# Tuning an antibody against a DUF4351 protein

The target is a DUF4351 domain-containing protein from Oscillatoriales, possibly a single domain of it. The binder is an antibody Fv with a heavy chain (HC) and a light chain (LC), each numbered sequentially rather than by an antibody scheme.

Target sequence: MELSPLYLERLENATQQGIQQGQRLMVEGMLQAKFGEVDAELSAIIDPLLLIPPLDMSRLIYQLSREELLARVRNPN

Starting design: VH: EVQLQQSGAELVKPGASVKLSCTASGFNVRSNFVHWVKQRPEKGLEWIGRIIAGNGGAKYDPKFQDKATITADTSSNTAYLQLSSLTSEDTAVYYCAGERYLNLHYWGQGTTLTVSS VL: DIQMTQSPASLSASVGETVTITCRASGNIYKALAWYQQKQGKSPQLLVYNANNLADGVPSRFSGSGSGTQYSLKINSLQPEDFGSYYCQHYDFYPYTFGGGTKLEIK

The two are predicted to dock like this:
Amino acid sequence: MELSPLYLERLENATQQGIQQGQRLMVEGMLQAKFGEVDAELSAIIDPLLLIPPLDMSRLIYQLSREELLARVRNPN
Amino acid sequence: EVQLQQSGAELVKPGASVKLSCTASGFNVRSNFVHWVKQRPEKGLEWIGRIIAGNGGAKYDPKFQDKATITADTSSNTAYLQLSSLTSEDTAVYYCAGERYLNLHYWGQGTTLTVSS
Amino acid sequence: DIQMTQSPASLSASVGETVTITCRASGNIYKALAWYQQKQGKSPQLLVYNANNLADGVPSRFSGSGSGTQYSLKINSLQPEDFGSYYCQHYDFYPYTFGGGTKLEIK
Repeated sequence: MELSPLYLERLENATQQGIQQGQRLMVEGMLQAKFGEVDAELSAIIDPLLLIPPLDMSRLIYQLSREELLARVRNPN
Repeated sequence: EVQLQQSGAELVKPGASVKLSCTASGFNVRSNFVHWVKQRPEKGLEWIGRIIAGNGGAKYDPKFQDKATITADTSSNTAYLQLSSLTSEDTAVYYCAGERYLNLHYWGQGTTLTVSS
Repeated sequence: DIQMTQSPASLSASVGETVTITCRASGNIYKALAWYQQKQGKSPQLLVYNANNLADGVPSRFSGSGSGTQYSLKINSLQPEDFGSYYCQHYDFYPYTFGGGTKLEIK
């Protein structure tokens, strides 16, 4: 049985890209559902939000006002 | 390492007001919530409210909305709890706590407030 | 508002025993549940968050479990330093509320 190491690596990469794309679409959907339009300020925090563990990220989006969320995520230092 | 340093013990008379402080290091109050918690021996822990100084407001448990005022000063990296119209029911230890995704991850050492005539 | 009912209020146990403390929420809190330990004269310390995640530096003999309205903290093989008070707290929606506490005493 010969399975190419390169093929297995390519399959894993495509799977991870799909997961990342799905997570991004979910975050965009959550922001739109809660705040309506995803404007430039909200769009700018999507990548920072994706670095937070999904359950914790979901709780922040669910509970925080727009201004609280921007303050909490946009400048985390 | 995150540290929350609280102001010292207070002995005050009924009817007065007091302002307790919580100075953070390793943790920026502009972008991190600070919570306040009250502890009386027989009543356990009670959540008072929270604040994030970077354009977020304070939020309170309704039980404390007319008693407590939570503020923060980003230049000194300090959160404050002001308690008004003090009564013996306000005698307690008050903690500030820093959150990590809404749980109370970092705790100050507590400030003992005694309200006595 | 969500009310947290914690039991037992006090518990006596010996070193080496396994104990379980429970916490019931009056409504679904979706695993937004933390456990804190408070030793006499000290500040509370986070043990568990999101119902079953150990905080950094917490020994593996501690574990949290549960979902919906029912949650538990289990302490395997009790050590002398584990005696003190334990509190659950939900943070699903404000106001955040604590359980009444459990005092764990050495038998």

The starting Fv sits on a mostly helical patch near the target's C-terminus. The HC loops cover target Leu60, Leu64 and Arg72, form a salt bridge to Glu68 and reach the tail. The LC loops hydrogen bond to target Asp56, Arg59 and Gln63.

Every structure and binding effect here comes from prediction, not measurement. Each step changes the best design so far, called the template, and is judged against it.

## Step 1: HC Ile52Thr and HC Leu102Phe

Q: HC Ile52 rests against target Glu68, Ala71 and Arg72, and HC Leu102 against target Arg59, Leu60 and Gln63. What happens with threonine and phenylalanine in their places?

A: The variant ranks far lower and has no reliable docking position. Threonine offers less nonpolar surface and phenylalanine may be too bulky, though either could be responsible. The template stays.

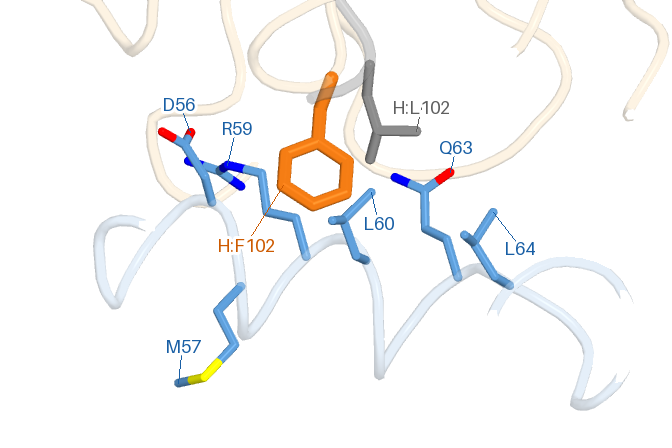
HC Leu102Phe is overlaid on the template's pose near target Arg59, Leu60 and Gln63, with the old side chain gray, the new one orange and target residues blue. Each close-up shows one of several predicted models, with close polar atoms joined by dashes; only those that persist from model to model count as bonds in the text.

## Step 2: HC Ser31Val and HC Leu102Thr

Q: HC Ser31 hydrogen bonds to the backbone of target Asn75 and Pro76, while HC Leu102 lies against target Leu60 and its neighbours. How do valine and threonine compare?

A: Predicted affinity decreases sharply, and the complex becomes uncertain. Valine lacks serine's hydroxyl, and the shorter threonine probably covers target Leu60 poorly. Neither is kept.

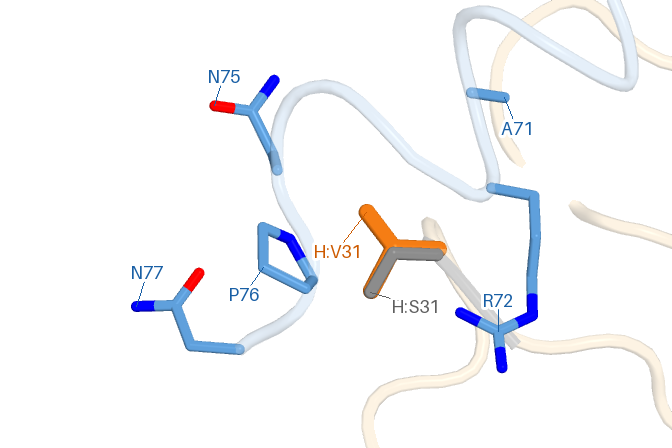
HC Ser31Val is overlaid on the template's pose beside target Asn75, Pro76 and Asn77.

## Step 3: LC Tyr30Asn and LC Asp92Ser

Q: LC Tyr30 and LC Asp92 use their backbones to hydrogen bond to target Arg59 and Gln63, respectively. What do smaller, neutral side chains do here?

A: This design ranks higher and becomes the template. Both bonds persist, as backbone bonds can when a side chain changes. The contacts explain neither the gain nor which substitution supplies it.

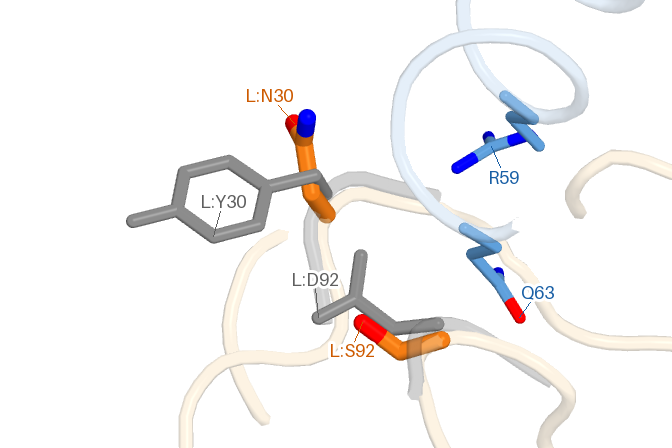
LC Tyr30Asn and LC Asp92Ser appear with target Arg59 and Gln63.

## Step 4: HC Ser31Asn and LC Lys31Gly

Q: HC Ser31 now bonds to the backbone of target Asn75 and Asn77, and the backbone of LC Lys31 bonds to target Arg59. How do asparagine and glycine fare?

A: Predicted affinity increases, and both join the template. HC Asn31 only brushes target Ala71, Arg72 and the tail, while LC Gly31 keeps the backbone bond. Removing a positive charge near target Arg59 may help, but the two effects cannot be separated.

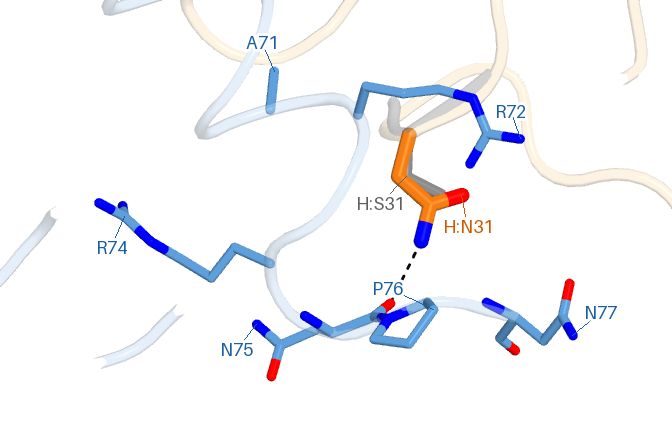
HC Ser31Asn is shown with target Ala71, Arg72 and the stretch from Arg74 to Asn77.

## Step 5: HC Asn32Tyr and LC Phe93Thr

Q: HC Asn32 grazes target Arg72, and LC Phe93 grazes target Gln63. What follows when one gains a ring and the other loses one?

A: The pair ranks much lower and is dropped. HC Tyr32 still only grazes target Arg72, and LC Thr93 makes no lasting contact. HC Asn31 and Glu99 gain bonds to that arginine, but HC Ile52 loses touch with it. HC Tyr101 also leaves target Leu60, and LC Tyr96 loses its bond to target Gln63. These peripheral residues may help position the central ones.

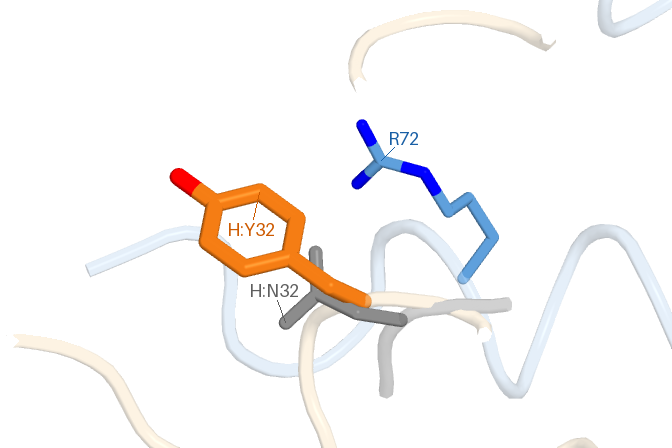
HC Asn32Tyr is drawn next to target Arg72.

## Step 6: HC Ile52Arg and LC Tyr96Asn

Q: HC Ile52 leans on target Ala71 and Arg72, and LC Tyr96 hydrogen bonds to target Gln63. Can arginine and asparagine take over?

A: Predicted affinity decreases steeply, with no dependable binding mode, so the template stands. The new arginine may be repelled by target Arg72, and asparagine is probably too short to reproduce tyrosine's bond.

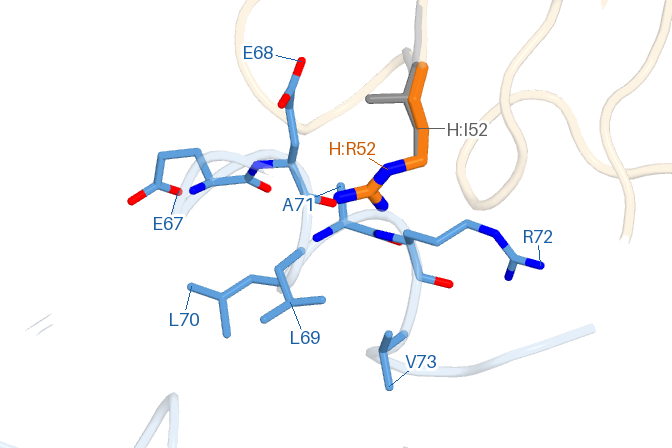
HC Ile52Arg is overlaid on the template's pose near target Glu68, Ala71 and Arg72.

## Step 7: HC Tyr101His and LC Ala32Gln

Q: HC Tyr101 spreads across target Ile52, Pro53, Asp56 and Leu60, while LC Ala32 sits against target Arg59. What do histidine and glutamine bring?

A: The design ranks far lower, cannot be placed reliably and is set aside. Histidine is smaller and more polar than tyrosine, a likely mismatch for this largely hydrophobic patch. Glutamine may crowd target Arg59.

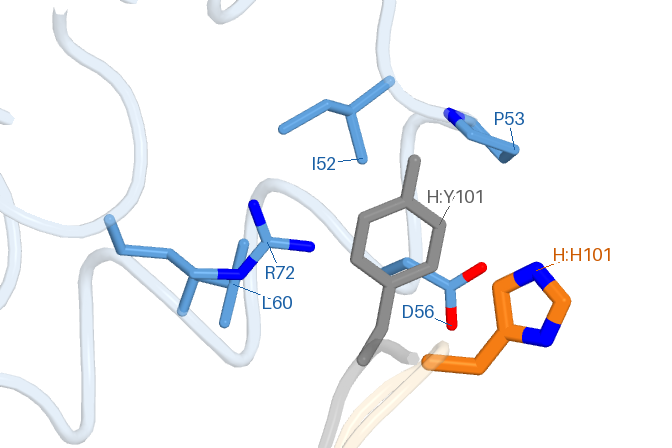
HC Tyr101His is overlaid on the template's pose among target Ile52, Pro53, Asp56 and Leu60.

## Step 8: HC Ile52Lys and HC Tyr101His

Q: HC Ile52 contacts target Ala71 and Arg72, and HC Tyr101 covers the patch around target Leu60. What if histidine is paired with lysine?

A: Predicted affinity decreases greatly, the docking is unresolved, and neither is retained. Threonine, arginine and lysine at HC position 52 have all appeared in much weaker-ranking designs. That suggests a nonpolar preference, although each came with another substitution.

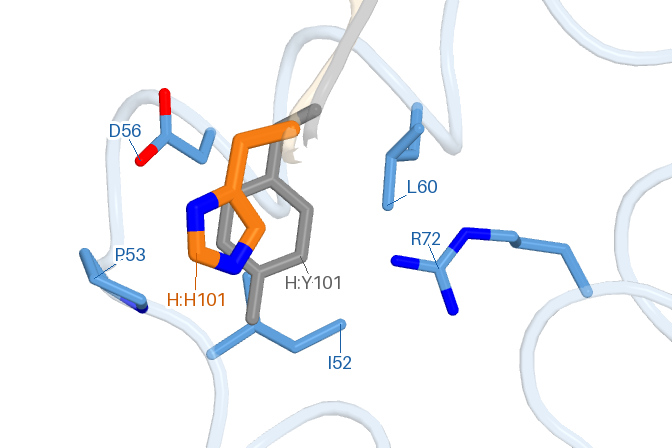
HC Tyr101His is overlaid on the template's pose with target Ile52, Leu60 and Arg72.

## Step 9: HC Phe33Tyr and HC Gly56His

Q: HC Phe33 nestles among target Leu64, Glu68 and Arg72, and HC Gly56 skims target Glu68. How does the interface respond to an added hydroxyl and an added ring?

A: It yields a design that ranks much lower, with no trustworthy placement. The hydroxyl may be buried without a partner, or histidine may not fit where glycine does. The template is unchanged.

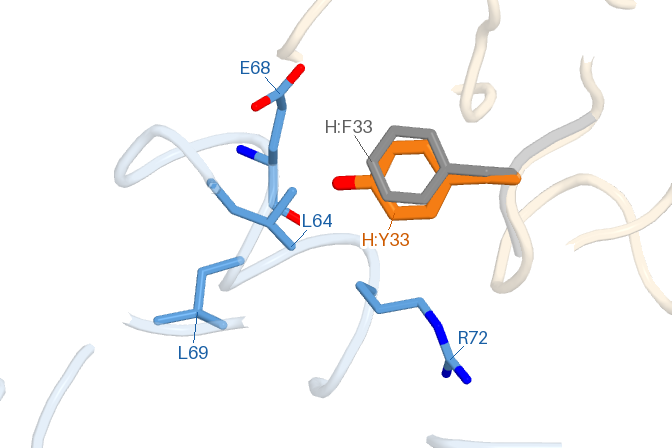
HC Phe33Tyr is overlaid on the template's pose beside target Leu64, Glu68 and Arg72.

## Step 10: HC Asn31Leu and LC Ala32Ser

Q: HC Asn31 lightly meets the target's tail, and LC Ala32 abuts target Arg59. What comes of making the first nonpolar and the second polar?

A: Predicted affinity decreases a great deal, the binding mode is unclear, and both are discarded. Leucine's side chain cannot hydrogen bond to the tail, and serine may suit the snug spot against target Arg59 less well than alanine.

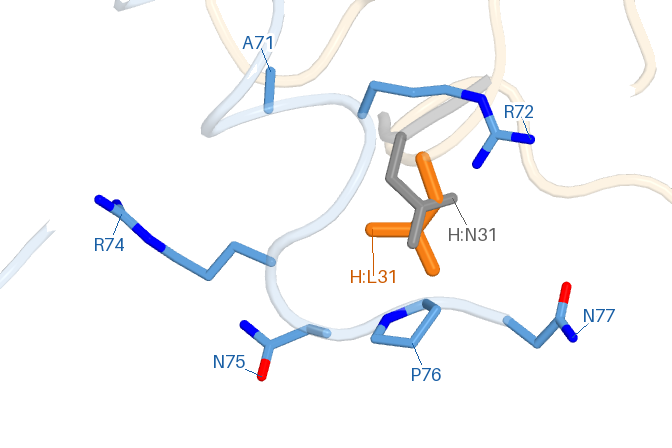
HC Asn31Leu is overlaid on the template's pose near target Arg72, Asn75 and Asn77.

## Step 11: HC Arg50Asn and LC Tyr91Phe

Q: HC Arg50 forms a salt bridge with target Glu68, and the backbone of LC Tyr91 bonds to target Gln63. What happens without the charge and the hydroxyl?

A: The variant ranks far lower and is not kept. LC Phe91 retains the backbone bond, but HC Asn50 has no stable target contact, making the missing salt bridge a plausible cause. LC Tyr94 gains a bond to target Glu68, and HC Asn31 one to target Arg72. Meanwhile HC Tyr101, LC Ala32 and LC Tyr96 lose contact with target Pro53, Arg59 and Gln63, respectively.

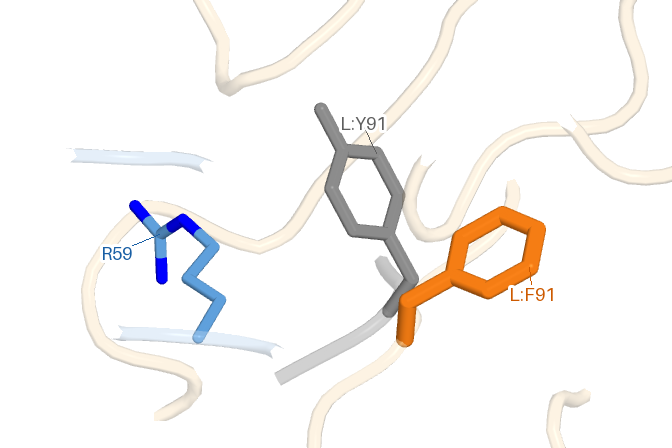
LC Tyr91Phe is shown beside target Arg59.

## Step 12: HC Tyr101Val and LC Asn50Thr

Q: HC Tyr101 covers the patch around target Leu60. LC Asn50 touches target Leu55 and hydrogen bonds to target Asp56 and Arg59. How do two beta-branched residues compare?

A: Predicted affinity decreases heavily, with no convincing complex, and the template holds. Valine is nonpolar but probably too small to replace the ring. Threonine may not reproduce an amide that can donate to aspartate while accepting from arginine.

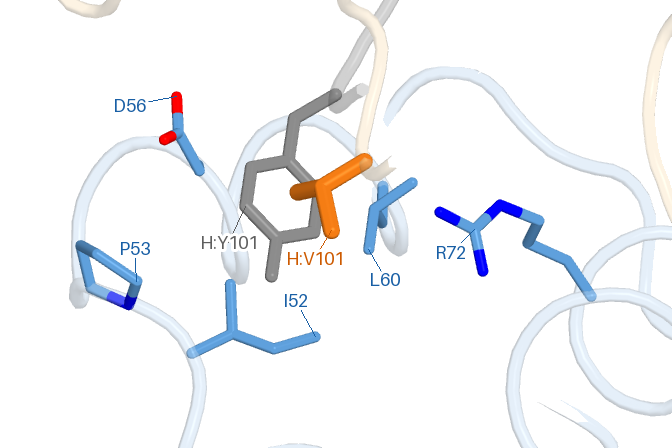
HC Tyr101Val appears with target Ile52, Pro53, Asp56 and Leu60.

## Step 13: HC Tyr101Ala and HC Leu102Ile

Q: HC Tyr101 and HC Leu102 flank target Leu60, with the leucine also meeting target Arg59 and Gln63. What do alanine and isoleucine change?

A: The design ranks much lower, its position is uncertain, and it is dropped. Alanine presumably leaves the hydrophobic patch uncovered. Isoleucine's different branching may matter too, but that cannot be judged separately.

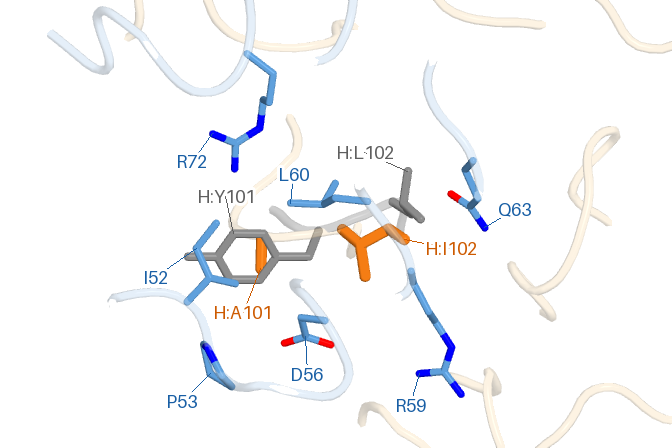
HC Tyr101Ala and HC Leu102Ile are drawn with target Asp56, Arg59, Leu60 and Gln63.

## Step 14: HC Asn31Tyr and HC Leu102Thr

Q: HC Asn31 skims the target's tail, and HC Leu102 meets target Arg59, Leu60 and Gln63. How does threonine fare alongside a tyrosine?

A: Predicted affinity decreases sharply and no clear docking emerges, so the template remains. Threonine, shared with step 2, may again offer too little nonpolar surface. Tyrosine could also be too large beside the tail.

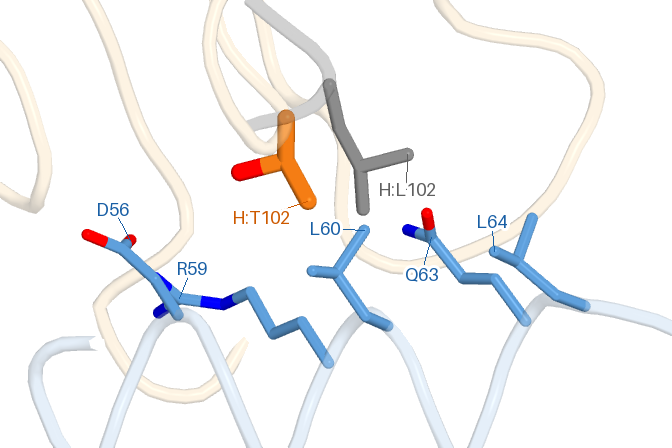
HC Leu102Thr is shown among target Arg59, Leu60, Gln63 and Leu64.

## Step 15: LC Gly31Asp and LC Tyr94Thr

Q: The backbone of LC Gly31 bonds to target Arg59, and LC Tyr94 just reaches target Gln63. What do aspartate and threonine do?

A: The ranking is essentially unchanged, and the template is retained. Both contacts survive, and the aspartate forms no salt bridge with target Arg59. HC Arg50 gains a hydrogen bond to target Gln63 and HC Glu99 a salt bridge to target Arg72, without evident benefit. Both LC positions seem to allow some variation.

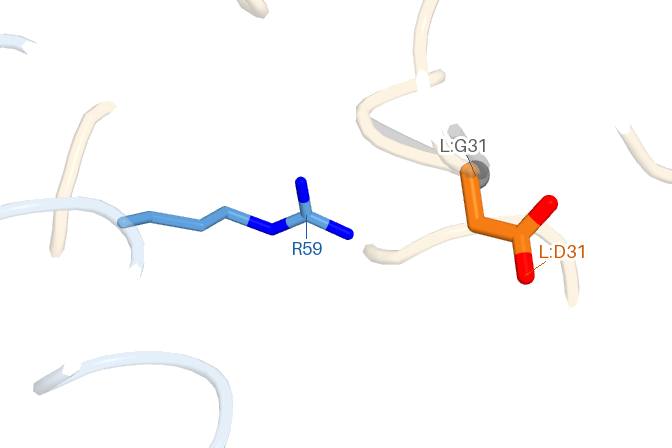
LC Gly31Asp is drawn near target Arg59.

## Step 16: LC Gly31Leu and LC Tyr91Gly

Q: LC Gly31 and LC Tyr91 bond through their backbones to target Arg59 and Gln63, respectively. What if the first grows and the second loses its side chain?

A: This pair ranks far lower and is left behind. LC Leu31 contacts target Leu55, but both it and LC Asn30 lose their bonds to target Arg59. That arginine instead bonds to LC Gly91, HC Leu102 and HC Asn103, perhaps moving into the vacated space. LC Gly91 keeps its bond to target Gln63, while HC Tyr101 trades target Pro53 for Arg72. The rearrangement appears unfavorable despite its new contacts.

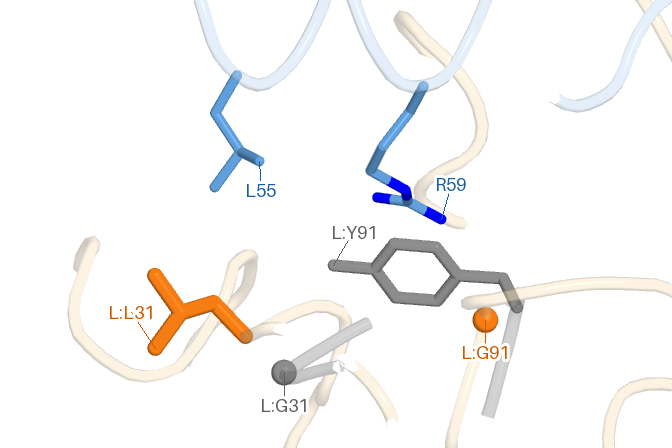
LC Gly31Leu and LC Tyr91Gly appear with target Leu55 and Arg59.

## Step 17: HC Asn32Gln and LC Tyr91Gln

Q: HC Asn32 brushes target Arg72, and LC Tyr91 makes its backbone bond to target Gln63. How does glutamine serve at both sites?

A: Predicted affinity decreases greatly, and neither is adopted. Both contacts remain, so they do not explain the drop. The original side chains may support the shapes of their loops.

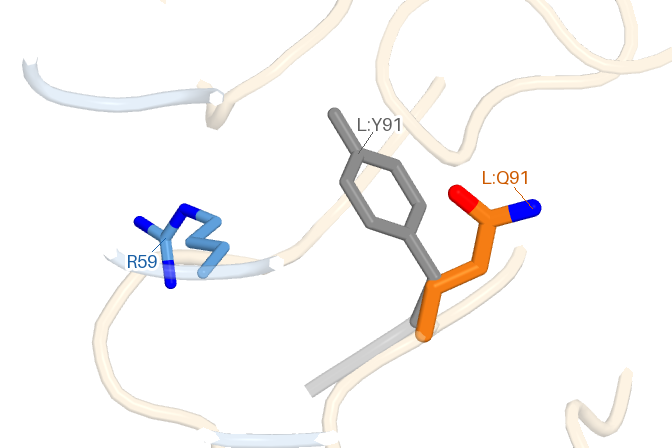
LC Tyr91Gln is shown next to target Arg59.

## Step 18: HC Asn55Ala and HC Glu99Asp

Q: HC Asn55 grazes target Glu67, and HC Glu99 lightly touches target Leu60 and Arg72. What does shortening both do?

A: The design ranks higher and becomes the template. HC Ala55 settles against target Glu67 and Glu68, while HC Asp99 only skims target Arg72. LC Tyr91 now lies against target Arg59, and LC Phe93 against target Tyr62 and Gln63. HC Tyr101 lets go of target Pro53, and HC Leu102 of target Arg59. The shorter side chains may let the Fv seat more closely, though neither can be credited alone.

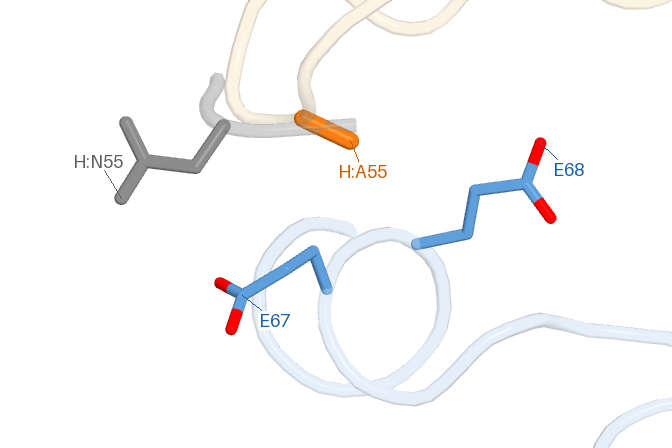
HC Asn55Ala is drawn with target Glu67 and Glu68.

## The resulting design

The step 18 design is the overall best, ranking far higher than the start with a confidently predicted interface. It carries HC Ser31Asn, Asn55Ala and Glu99Asp, plus LC Tyr30Asn, Lys31Gly and Asp92Ser.

Final sequence: VH: EVQLQQSGAELVKPGASVKLSCTASGFNVRNNFVHWVKQRPEKGLEWIGRIIAGAGGAKYDPKFQDKATITADTSSNTAYLQLSSLTSEDTAVYYCAGDRYLNLHYWGQGTTLTVSS VL: DIQMTQSPASLSASVGETVTITCRASGNINGALAWYQQKQGKSPQLLVYNANNLADGVPSRFSGSGSGTQYSLKINSLQPEDFGSYYCQHYSFYPYTFGGGTKLEIK

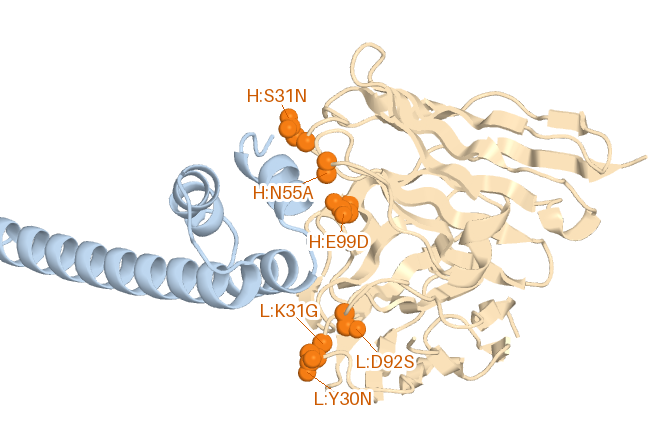
The whole final complex shows the target in pale blue, the binder in pale orange and the side chains that differ from the start as orange spheres.

## What this target wants

Because substitutions came in pairs, preferences at single positions are inferences. The predictions favor a nonpolar and aromatic core: HC Tyr101 and Leu102 around target Leu60, HC Phe33 against target Leu64, and HC Ile52 against target Ala71 and Arg72.

They also favor complementary polar partners. In the final model, HC Arg50 and Lys59 form salt bridges with target Glu68, the LC Asn50 amide links target Asp56 and Arg59, and LC Tyr96 bonds to target Gln63. LC Tyr91 and Phe93 supply aromatic contact nearby.

The predicted gains come mostly from compact side chains around this core. LC positions 30, 31 and 92 bond through their backbones and suit small residues, as does LC Ala32 against target Arg59. Alanine fits HC position 55, and asparagine at HC position 31 bonds to the backbone of target Ala71.

The predictions argue against shrinking HC Tyr101, reshaping HC Leu102, making HC Ile52 polar or positive, removing the charge of HC Arg50, or placing hydrophobic residues at HC position 31. Even lightly touching residues, such as HC Asn32, call for caution.